Student: The target is a PLD phosphodiesterase domain-containing protein from Bacillales, possibly one domain of a longer chain.
Target sequence: MKTLIVDRTEVIVGSLNMAVVHLHQKDIGIIVREELGHILLIDTKDCSEMFIMSSLFKHVSDTNDVLFLQRESPSHADLFIFNGAINPLNKKIIKEIKLALKNIKSKKFELKLINNHDESIWDKWENWKYEEQLRIQSDHYLAILNASKLGFELLTHQCAYLASSYSGHAHFDWNSTSTSIELIIRNIARNT
Starting binder, our first reference: SKISREILEELKEKAEEIIDMIENGGDKDEIKAKFIQLYKEIRKYSQLKKFSDKFEELLNENGGNLNMEDAFVAARGLLRAVQKMLQ

A model of the two together, with the target as the first chain:
């Protein structure tokens, strides 16, 4: 069983107690950008990084940890990933999390790298109404991906599919509303 | 100046056509021609300046060989902006 070593930190902000898994985008081969005010774009370098994205979404689904994927460039966006029903984060709380991470020593944690190749799961999802399962907000510097447990299961499956198939991207327009933008996830190695 | 509903519906249809052609593996030269036509229309409107700037950037990159995945993202972005304006 393959694992990814990540930094995991217990953080308290007001009444919220959460575990934060902290990663740098360069270390997992992804780039996160806000595009045109309407798209959150996640580019993965190849199939192994797409499996890492799938595994990260599954980790949130299973544990309700908050993920922080830190940008490496001012032209990219920091990405926070969480279940908002359990961890109702806002920009103020996110700022305090980032400050706390500078002052609290993390623990190394082994995150299981799994694939979610079960095609029968798609039958479960085929007829779901996706509204309120995924909410994306972003500016040029900070992106927020807030999803339900079911939303993370779908994201897990879609990323595993992209990692295993000839398809070069998935788009998630089913929650694009006045308060949510569209998510596009691409496997750059397959689309040249 | 405001963009009329009629023009917004036209922009929506043109963006949707490009998106569909890319997803269905359509002819790259035909897609590029439609992408240029859409660029020339949206550049007329200051409210759409960031979209026309992005279209222009993509048309000038790669020696004029329009990248289909980047064109897809730009067309999706325009479509969403137009849909929001139509609400």
């Amino acid at each position: 069983m393959k694992t990814l070593i990540v930094d995991r930190t217990e953080v308290i902000v007001g009444s919220l107690n959460m575990a934060v898994v902290h990663l740098h985008q360069k270390d997992i081969g992804i780039i996160v950008r806000e595009e045109l005010g309407h798209i959150l774009l996640i580019d993965t370098k190849d199939c192994s990084e797409m499996f890492i994205m799938s595994s990260l979404f599954k980790h949130v689904s299973d544990t309700n940890d908050v993920l922080f994927l830190q940008r490496e460039s001012p032209s990219h966006a920091d990405l926070f990933i969480f279940n908002g029903a359990i961890n109702p984060l806002n920009k103020k709380i996110i700022k305090e999390i980032k400050l706390a991470l500078k002052n609290i020593k993390s623990k190394k944690f082994e995150l299981k790298l799994i694939n979610n190749h079960d095609e029968s799961i798609w039958d479960k999802w085929e007829n779901w109404k996706y509204e309120e399962q995924l909410r994306i907000q972003s500016d040029h510097y900070l992106a927020i991906l807030n999803a339900s447990k079911l939303g993370f299961e779908l994201l897990t499956h879609q990323c595993a599919y992209l990692a295993s198939s000839y398809s070069g991207h998935a788009h998630f327009d089913w929650n694009s509303t006045s308060t949510s933008i569209e998510l596009i996830i691409r496997n750059i190695a397959r689309n040249t | 100046s405001k963009i009329s509903r009629e023009i917004l519906e036209e922009l929506k249809e043109k963006a949707e056509e490009i998106i569909d052609m890319i997803e269905n593996g359509g002819d790259k030269d035909e897609i590029k021609a439609k992408f240029i036509q859409l660029y020339k229309e949206i550049r007329k409107y200051s409210q759409l300046k960031k979209f026309s700037d992005k279209f222009e950037e993509l048309l000038n990159e790669n020696g004029g060989n329009l990248n289909m995945e980047d064109a897809f993202v730009a067309a999706r972005g325009l479509l969403r902006a137009v849909q929001k304006m139509l609400q």
Every structure here is computed, and every verdict on binding is a prediction drawn from a modelled interface, not a measurement.

Student: The first round is K50E + D70G. In the reference, the binder's Lys50, on helix 3, lies against the target's Leu36 and hydrogen-bonds to its backbone. Asp70, on helix 4, forms a salt bridge with the target's Arg186. Is this variant predicted to be the better binder here?

Tutor: No, it is predicted worse, so the reference stands. The model doesn't settle on a placement for the variant, so its new contacts can't be read. One likely factor is that glycine at 70 has no charge to offer Arg186, but the two substitutions can't be separated.

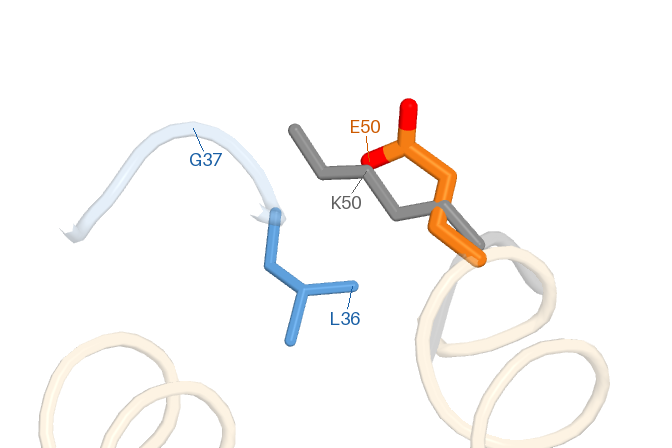
K50E, with the old side chain in gray, the new one in orange and the target's Leu36 and Gly37 in blue. Here and below, any dashes link polar atoms that lie close in one sampled model; the text follows the consensus of the predictions, so the two can differ.

Student: Next is F51L + E69D + F72Y. Phe51 on helix 3 packs against the target's Leu36 and His38. On helix 4, Glu69 hydrogen-bonds to His169 and touches Asn191, while Phe72 packs on His169 and His171. Keep or toss, binding-wise?

Tutor: Toss; binding is predicted to worsen by a large margin. Again the variant has no dependable placement. Leucine lacks the aromatic ring that Phe51 sets against His38, which may contribute, but three substitutions share this result.

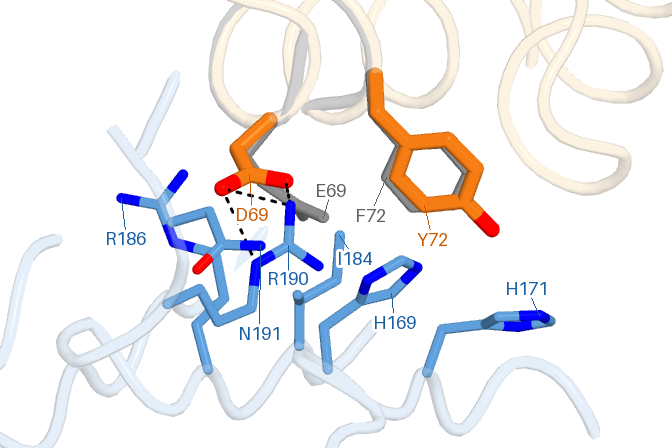
E69D and F72Y, with the target's His169, His171, Ile184, Arg186, Arg190 and Asn191.

Student: Now K54V + E69D + K84Q, on the same reference. Lys54 on helix 3 pairs with the target's Glu35 and packs on Leu36. Glu69 has the contacts I just gave, and Lys84, late in helix 4, only grazes His38 and Ser178. Does the variant represent an improvement in predicted binding?

Tutor: No, a regression. The modelled pose is too uncertain to show what replaces those contacts. Valine carries no charge to answer Glu35, a plausible part of the loss, though not one this round isolates.

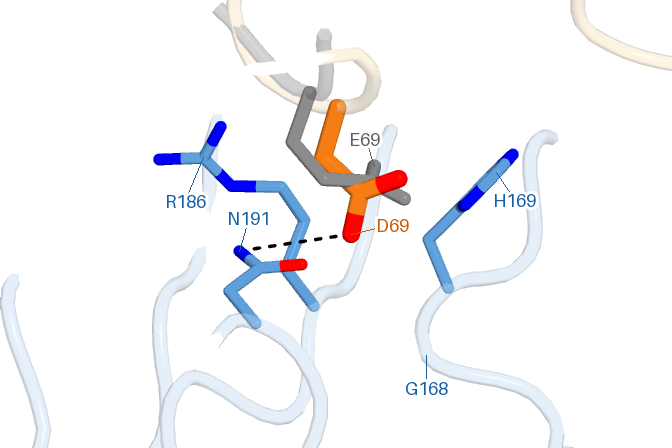
E69D, with the target's Gly168, His169, Arg186 and Asn191.

Student: K84R comes alone, replacing that lightly placed Lys84. Is it bad news for predicted binding?

Tutor: Neither good nor bad; the two designs are predicted to be about equal, and the reference is unchanged. Arg84 now packs on the target's His38, and the binder's Val73 gains a contact with Glu35. Both side chains are long and positively charged, which may be why so little changes.

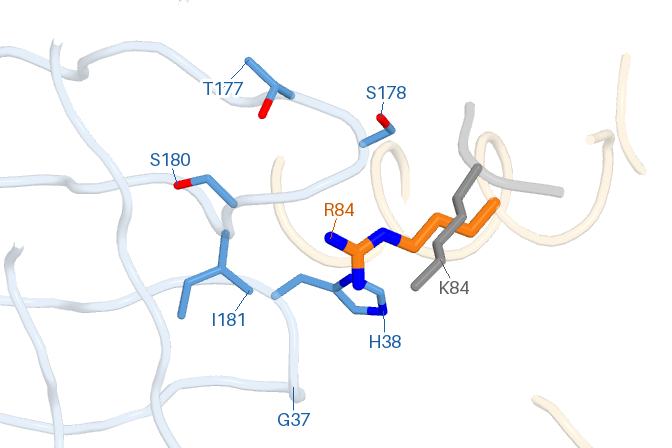
K84R, with the target's Gly37, His38, Thr177, Ser178, Ser180 and Ile181.

Student: Then Y45E + K49E. Tyr45 is in a loop and Lys49 on helix 3, and neither has a steady contact with the target. Is the pair deleterious to predicted binding?

Tutor: No, it is neutral, and the reference stays put. The two glutamates don't settle against the target either, which fits a result that hardly moves.

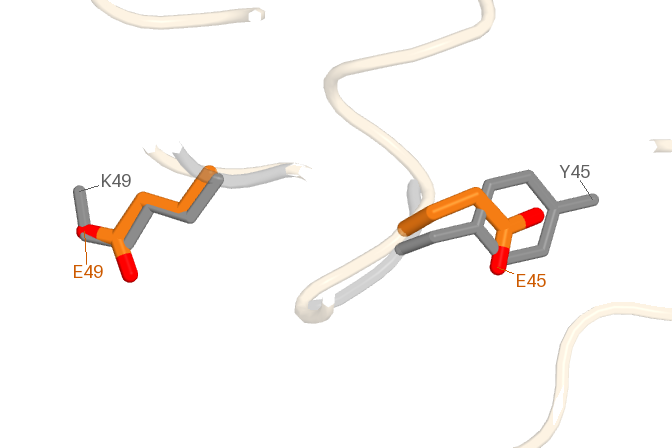
Y45E and K49E, with no target residue close enough to be drawn.

Student: E69A is another single substitution. It removes the side chain that hydrogen-bonds to the target's His169 and touches Asn191. Is this variant predicted to be the better binder here?

Tutor: Yes, predicted better, and Ala69 joins the reference. The hydrogen bond to His169 is gone, but Ala69 still touches Asn191, and Val73 gains a contact with Glu35. Perhaps the small, uncharged side chain avoids the cost of burying a carboxylate.

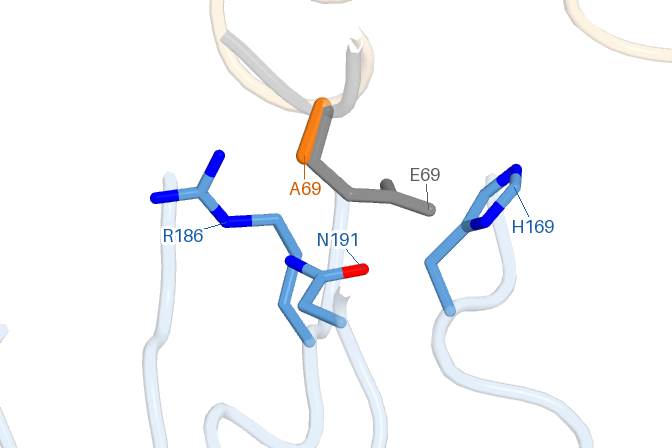
E69A, with the target's His169, Arg186 and Asn191.

Student: On that new reference, V73L + K84N. Val73, on helix 4, packs on the target's Glu35 and Leu41; Lys84 just brushes His38. Keep or toss?

Tutor: Toss; binding is predicted to be far worse. The model can't place this variant firmly. Leucine is larger than valine and may not fit the same space, but the asparagine came with it, so the blame can't be assigned.

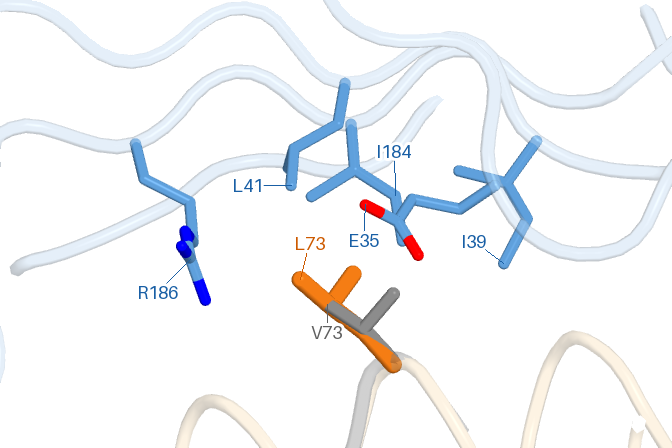
V73L laid onto the earlier design's pose, with the target's Glu35, Leu41, Ile39, Ile184 and Arg186.

Student: K54R + F72L. Lys54 has its salt bridge to the target's Glu35 and its packing on Leu36; Phe72 packs on His169 and His171. Does this represent an improvement in predicted binding?

Tutor: No, a regression. Arg54 still packs on Leu36, but its salt bridge with Glu35 is missing from the model. Leu72 reaches His169 and no longer His171, as might be expected when a flat aromatic ring is lost. Which change costs more is unknown.

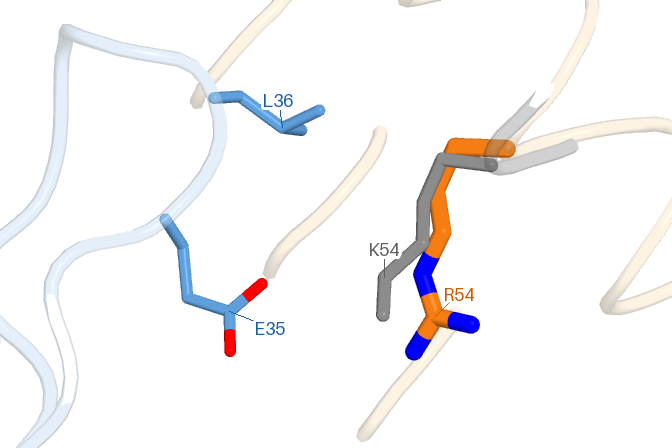
K54R, with the target's Glu35 and Leu36.

Student: E23D + G77A + K84R, still on the reference with Ala69. Glu23 on helix 1 is barely in reach of the target's His171. Gly77 on helix 4 lies near Leu36, His38 and Ile39 without real packing, and Lys84 grazes His38. Is this bad news for predicted binding?

Tutor: No, it's good news: predicted better, and all three are carried forward. Arg84 now hydrogen-bonds to the backbone of the target's Thr177 and Ser180 and packs on Ser178. Ala77 packs on Leu36, while Asp23 only skims His169. Arginine's several polar groups suit exposed backbone, but the gain belongs to the trio.

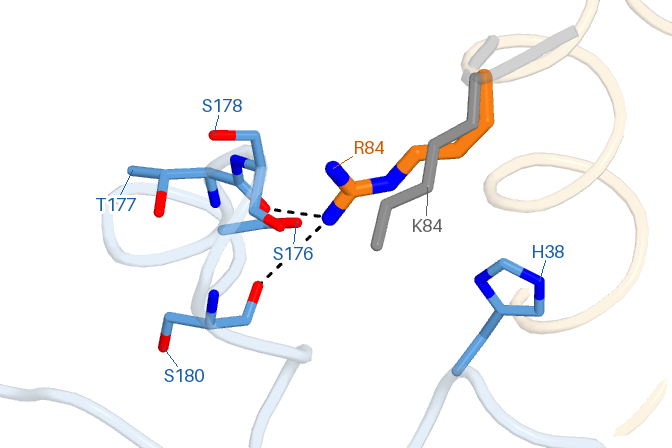
K84R, with the target's His38, Ser176, Thr177, Ser178 and Ser180.

Student: K50E + A69F, on the updated reference. Lys50 packs on the target's Leu36. Ala69 touches Asn191, and its backbone hydrogen-bonds to Arg186. Is the pair deleterious to predicted binding?

Tutor: Yes, strongly so. Yet Phe69 touches more of the target: Leu41, His169, Ile184, Arg186 and Asn191. Glu50 still packs on Leu36. Elsewhere, Asp70 loses its salt bridge with Arg186, and Arg76 leaves Ile184 for His171. The bulky ring may be displacing its neighbors, so added contact needn't mean better predicted binding.

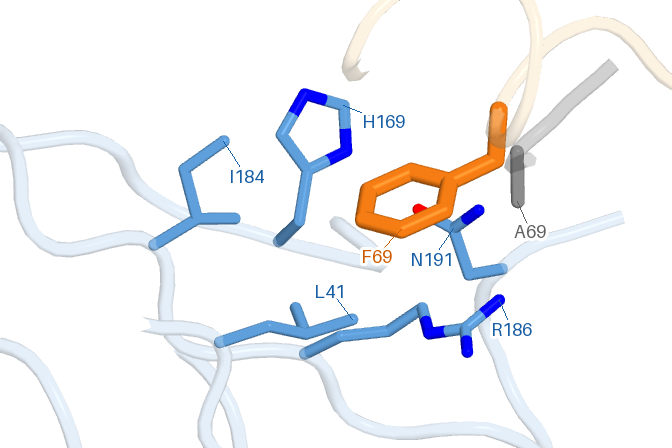
A69F, with the target's Leu41, His169, Ile184, Arg186 and Asn191.

Student: R76H, alone. Arg76, on helix 4, forms salt bridges with the target's Asp173 and Glu182 and packs on Ile184. Is this variant predicted to be the better binder here?

Tutor: No, predicted far worse, and here the loss belongs to one substitution. His76 hydrogen-bonds to Glu182 and packs on His171, Glu182 and Ile184, but both salt bridges disappear. Histidine is shorter and often uncharged, so it probably answers the two acids poorly.

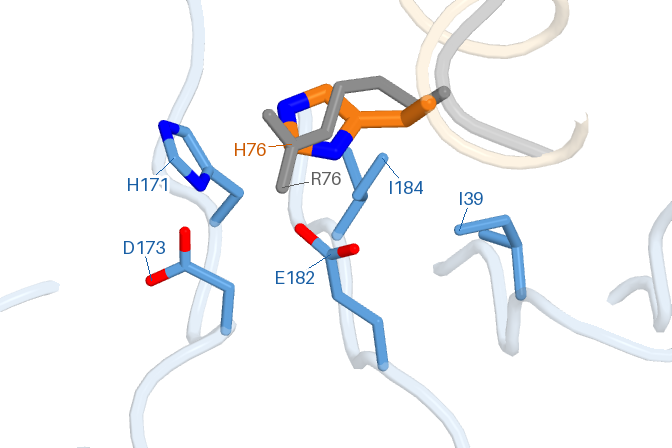
R76H, with the target's Asp173, Glu182, Ile184, His171 and Ile39.

Student: R76D + A77I. The same Arg76 is replaced, along with Ala77, which packs on the target's Leu36. Keep or toss?

Tutor: Toss; the predicted loss is again large. No reliable placement emerges. Aspartate would set a negative charge facing Asp173 and Glu182, where repulsion is expected. The isoleucine's share is unknown.

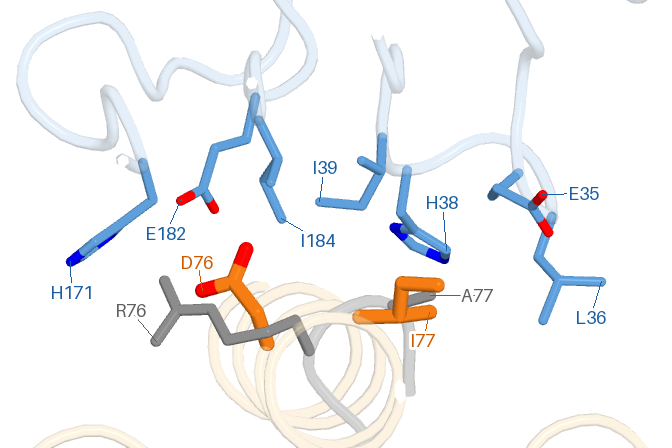
R76D and A77I, with the target's Leu36, Glu182, Ile184, Glu35, His38, Ile39 and His171.

Student: F72Q + R84T. Phe72 packs on the target's His169 and His171. Arg84 has its hydrogen bonds to the backbone of Thr177 and Ser180, and its packing on Ser178. Does this represent an improvement in predicted binding?

Tutor: No, a marked regression. Gln72 hydrogen-bonds to His169 but loses the packing, and Thr84 merely grazes His38. Arg76 also shifts from Ile184 to His171. Threonine is probably too short to replace arginine's reach, though glutamine may matter as much.

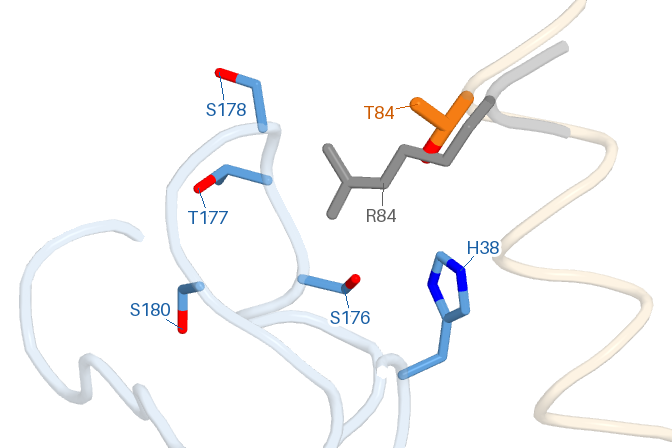
R84T, with the target's His38, Ser176, Thr177, Ser178 and Ser180.

Student: K28L + F51D + A81Q. Lys28, on helix 2, is only marginally near the target's Thr192. Phe51 packs on Leu36 and His38, and Ala81, on helix 4, packs on His38. Is this bad news for predicted binding?

Tutor: Yes, it's bad news; predicted worse. Gln81 keeps its packing on His38 and adds a hydrogen bond, and Phe72 gains Ile184. But Asp51 hardly meets Leu36, Leu28 meets nothing steadily, Lys50 comes off Leu36, and Arg84 loses its bond to Thr177's backbone. A charged aspartate is a poor match for greasy Leu36, which may be part of the cause.

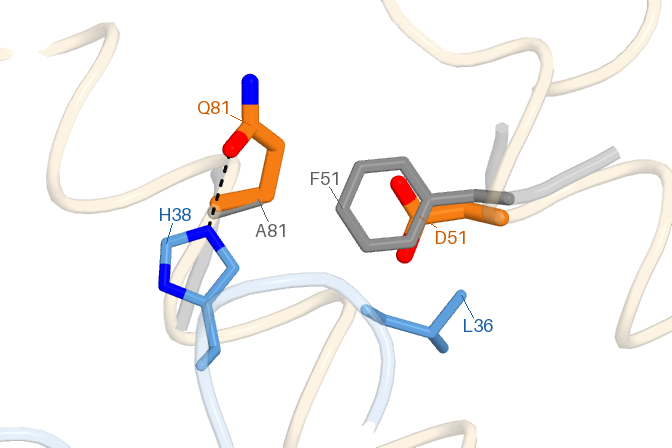
A81Q and F51D, with the target's Leu36 and His38.

Student: I18L + Y45E. Ile18 is on helix 1 and Tyr45 in its loop; neither steadily touches the target. Is the pair deleterious to predicted binding?

Tutor: No; it is advantageous, and both enter the reference. Neither new residue touches the target, and the only added contact is Ala69 against Arg186. The contacts don't really explain the gain. Y45E was neutral beside K49E earlier, but that doesn't prove I18L is responsible.

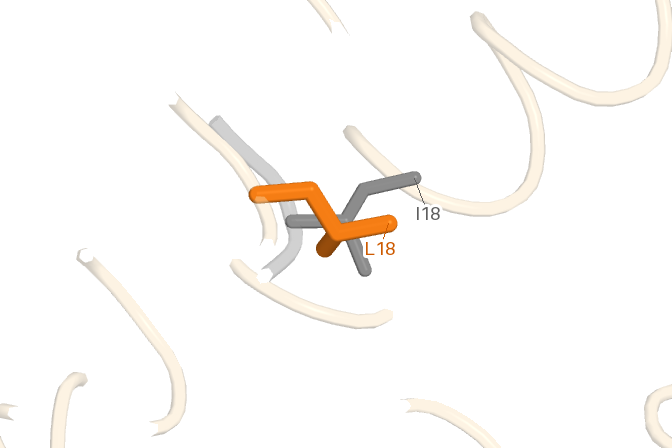
I18L, with no target residue close enough to be drawn.

Student: D23E + K54R + R80E, on this newest reference. Asp23 now hydrogen-bonds to the target's His169. Lys54 pairs with Glu35 and packs on Leu36. Arg80, on helix 4, has a salt bridge with Glu182, a hydrogen bond to Asp173's backbone, and packing on His38 and Ser176. Is this variant predicted to be the better binder here?

Tutor: No, predicted far worse. The variant's pose can't be trusted in detail. Glutamate at 80 would place like charge near Glu182, a likely contributor, but the other two substitutions remain possible causes.

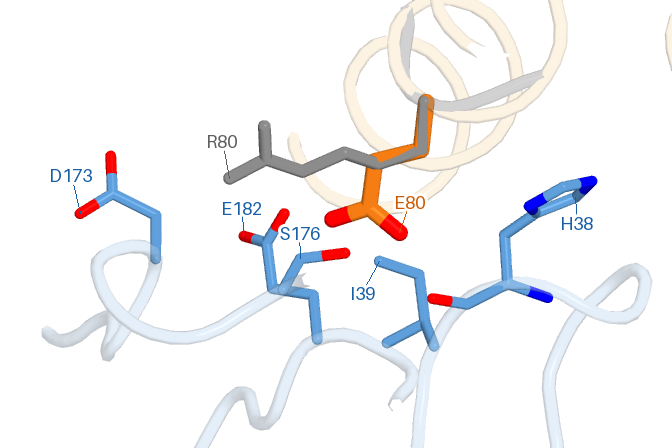
R80E laid onto the earlier design's pose, with the target's His38, Asp173, Ser176, Glu182 and Ile39.

Student: N67R + F72Y + A81L. Asn67, in a loop, is at the edge of contact with the target's Thr192. Phe72 packs on His169 and His171, and Ala81 on His38. Keep or toss?

Tutor: Toss; binding is predicted to worsen. Arg67 finds no steady contact, Tyr72 keeps only His169, and Leu81 still packs on His38. Lys50 loses its hydrogen bond to Leu36's backbone, Phe51 leaves His38, and Arg80 leaves Ser176. Leucine's extra bulk may disturb its neighbors, but the round can't show that.

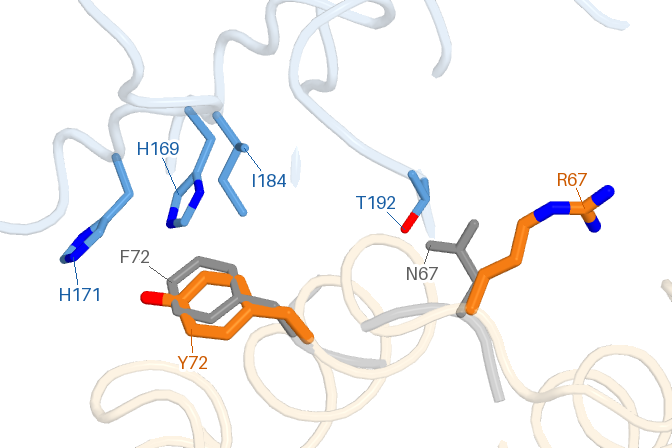
F72Y and N67R, with the target's His169, His171, Thr192 and Ile184.

Student: Which design finishes as the overall best?

Tutor: The reference that took in I18L + Y45E. It differs from the start by I18L, E23D, Y45E, E69A, G77A and K84R, and is predicted to bind far better.
Final binder sequence: SKISREILEELKEKAEELIDMIDNGGDKDEIKAKFIQLYKEIRKESQLKKFSDKFEELLNENGGNLNMADAFVAARALLRAVQRMLQ

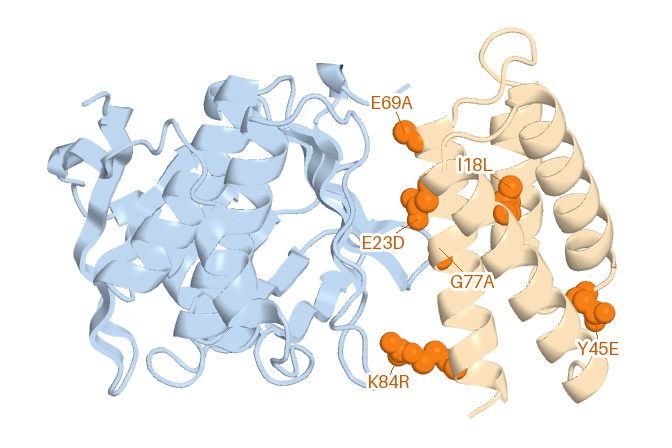
The whole final complex, with the target in pale blue, the binder in pale orange and the side chains that differ from the start as orange spheres.

Student: So what does this target want from a binder?

Tutor: The predictions favor matching its charges. Arg76 is the clearest case: histidine alone costs a great deal, so a long, positive side chain is favored opposite the target's Asp173 and Glu182. Arg80 and Lys54 appear to serve Glu182 and Glu35 in a similar way, and Asp70 serves Arg186, though their replacements were tested only in combinations. Even K54R appeared only in losing rounds, so positive charge alone may not be enough there.

Around the target's Leu36, His38, His169 and His171, the favored pattern is aromatic packing from Phe51 and Phe72, with Lys50 alongside. Every round altering any of these three was predicted worse, but always with other changes present.

At 69, small and uncharged is favored: alanine helped by itself, while aspartate and phenylalanine appeared only in losing rounds. Val73, Ala77 and Ala81 also sit where larger side chains came with losses, so added bulk there is a risk, not a proven fault. At 84, arginine is favored for its reach to the loop at Thr177 to Ser180, though swapping it in alone on the starting design changed little.

The things to avoid, then, are negative charge facing the target's acids, and bulk added just to gain contacts. Positions away from the interface can still matter, as the I18L + Y45E round suggests, even when the contacts don't say why.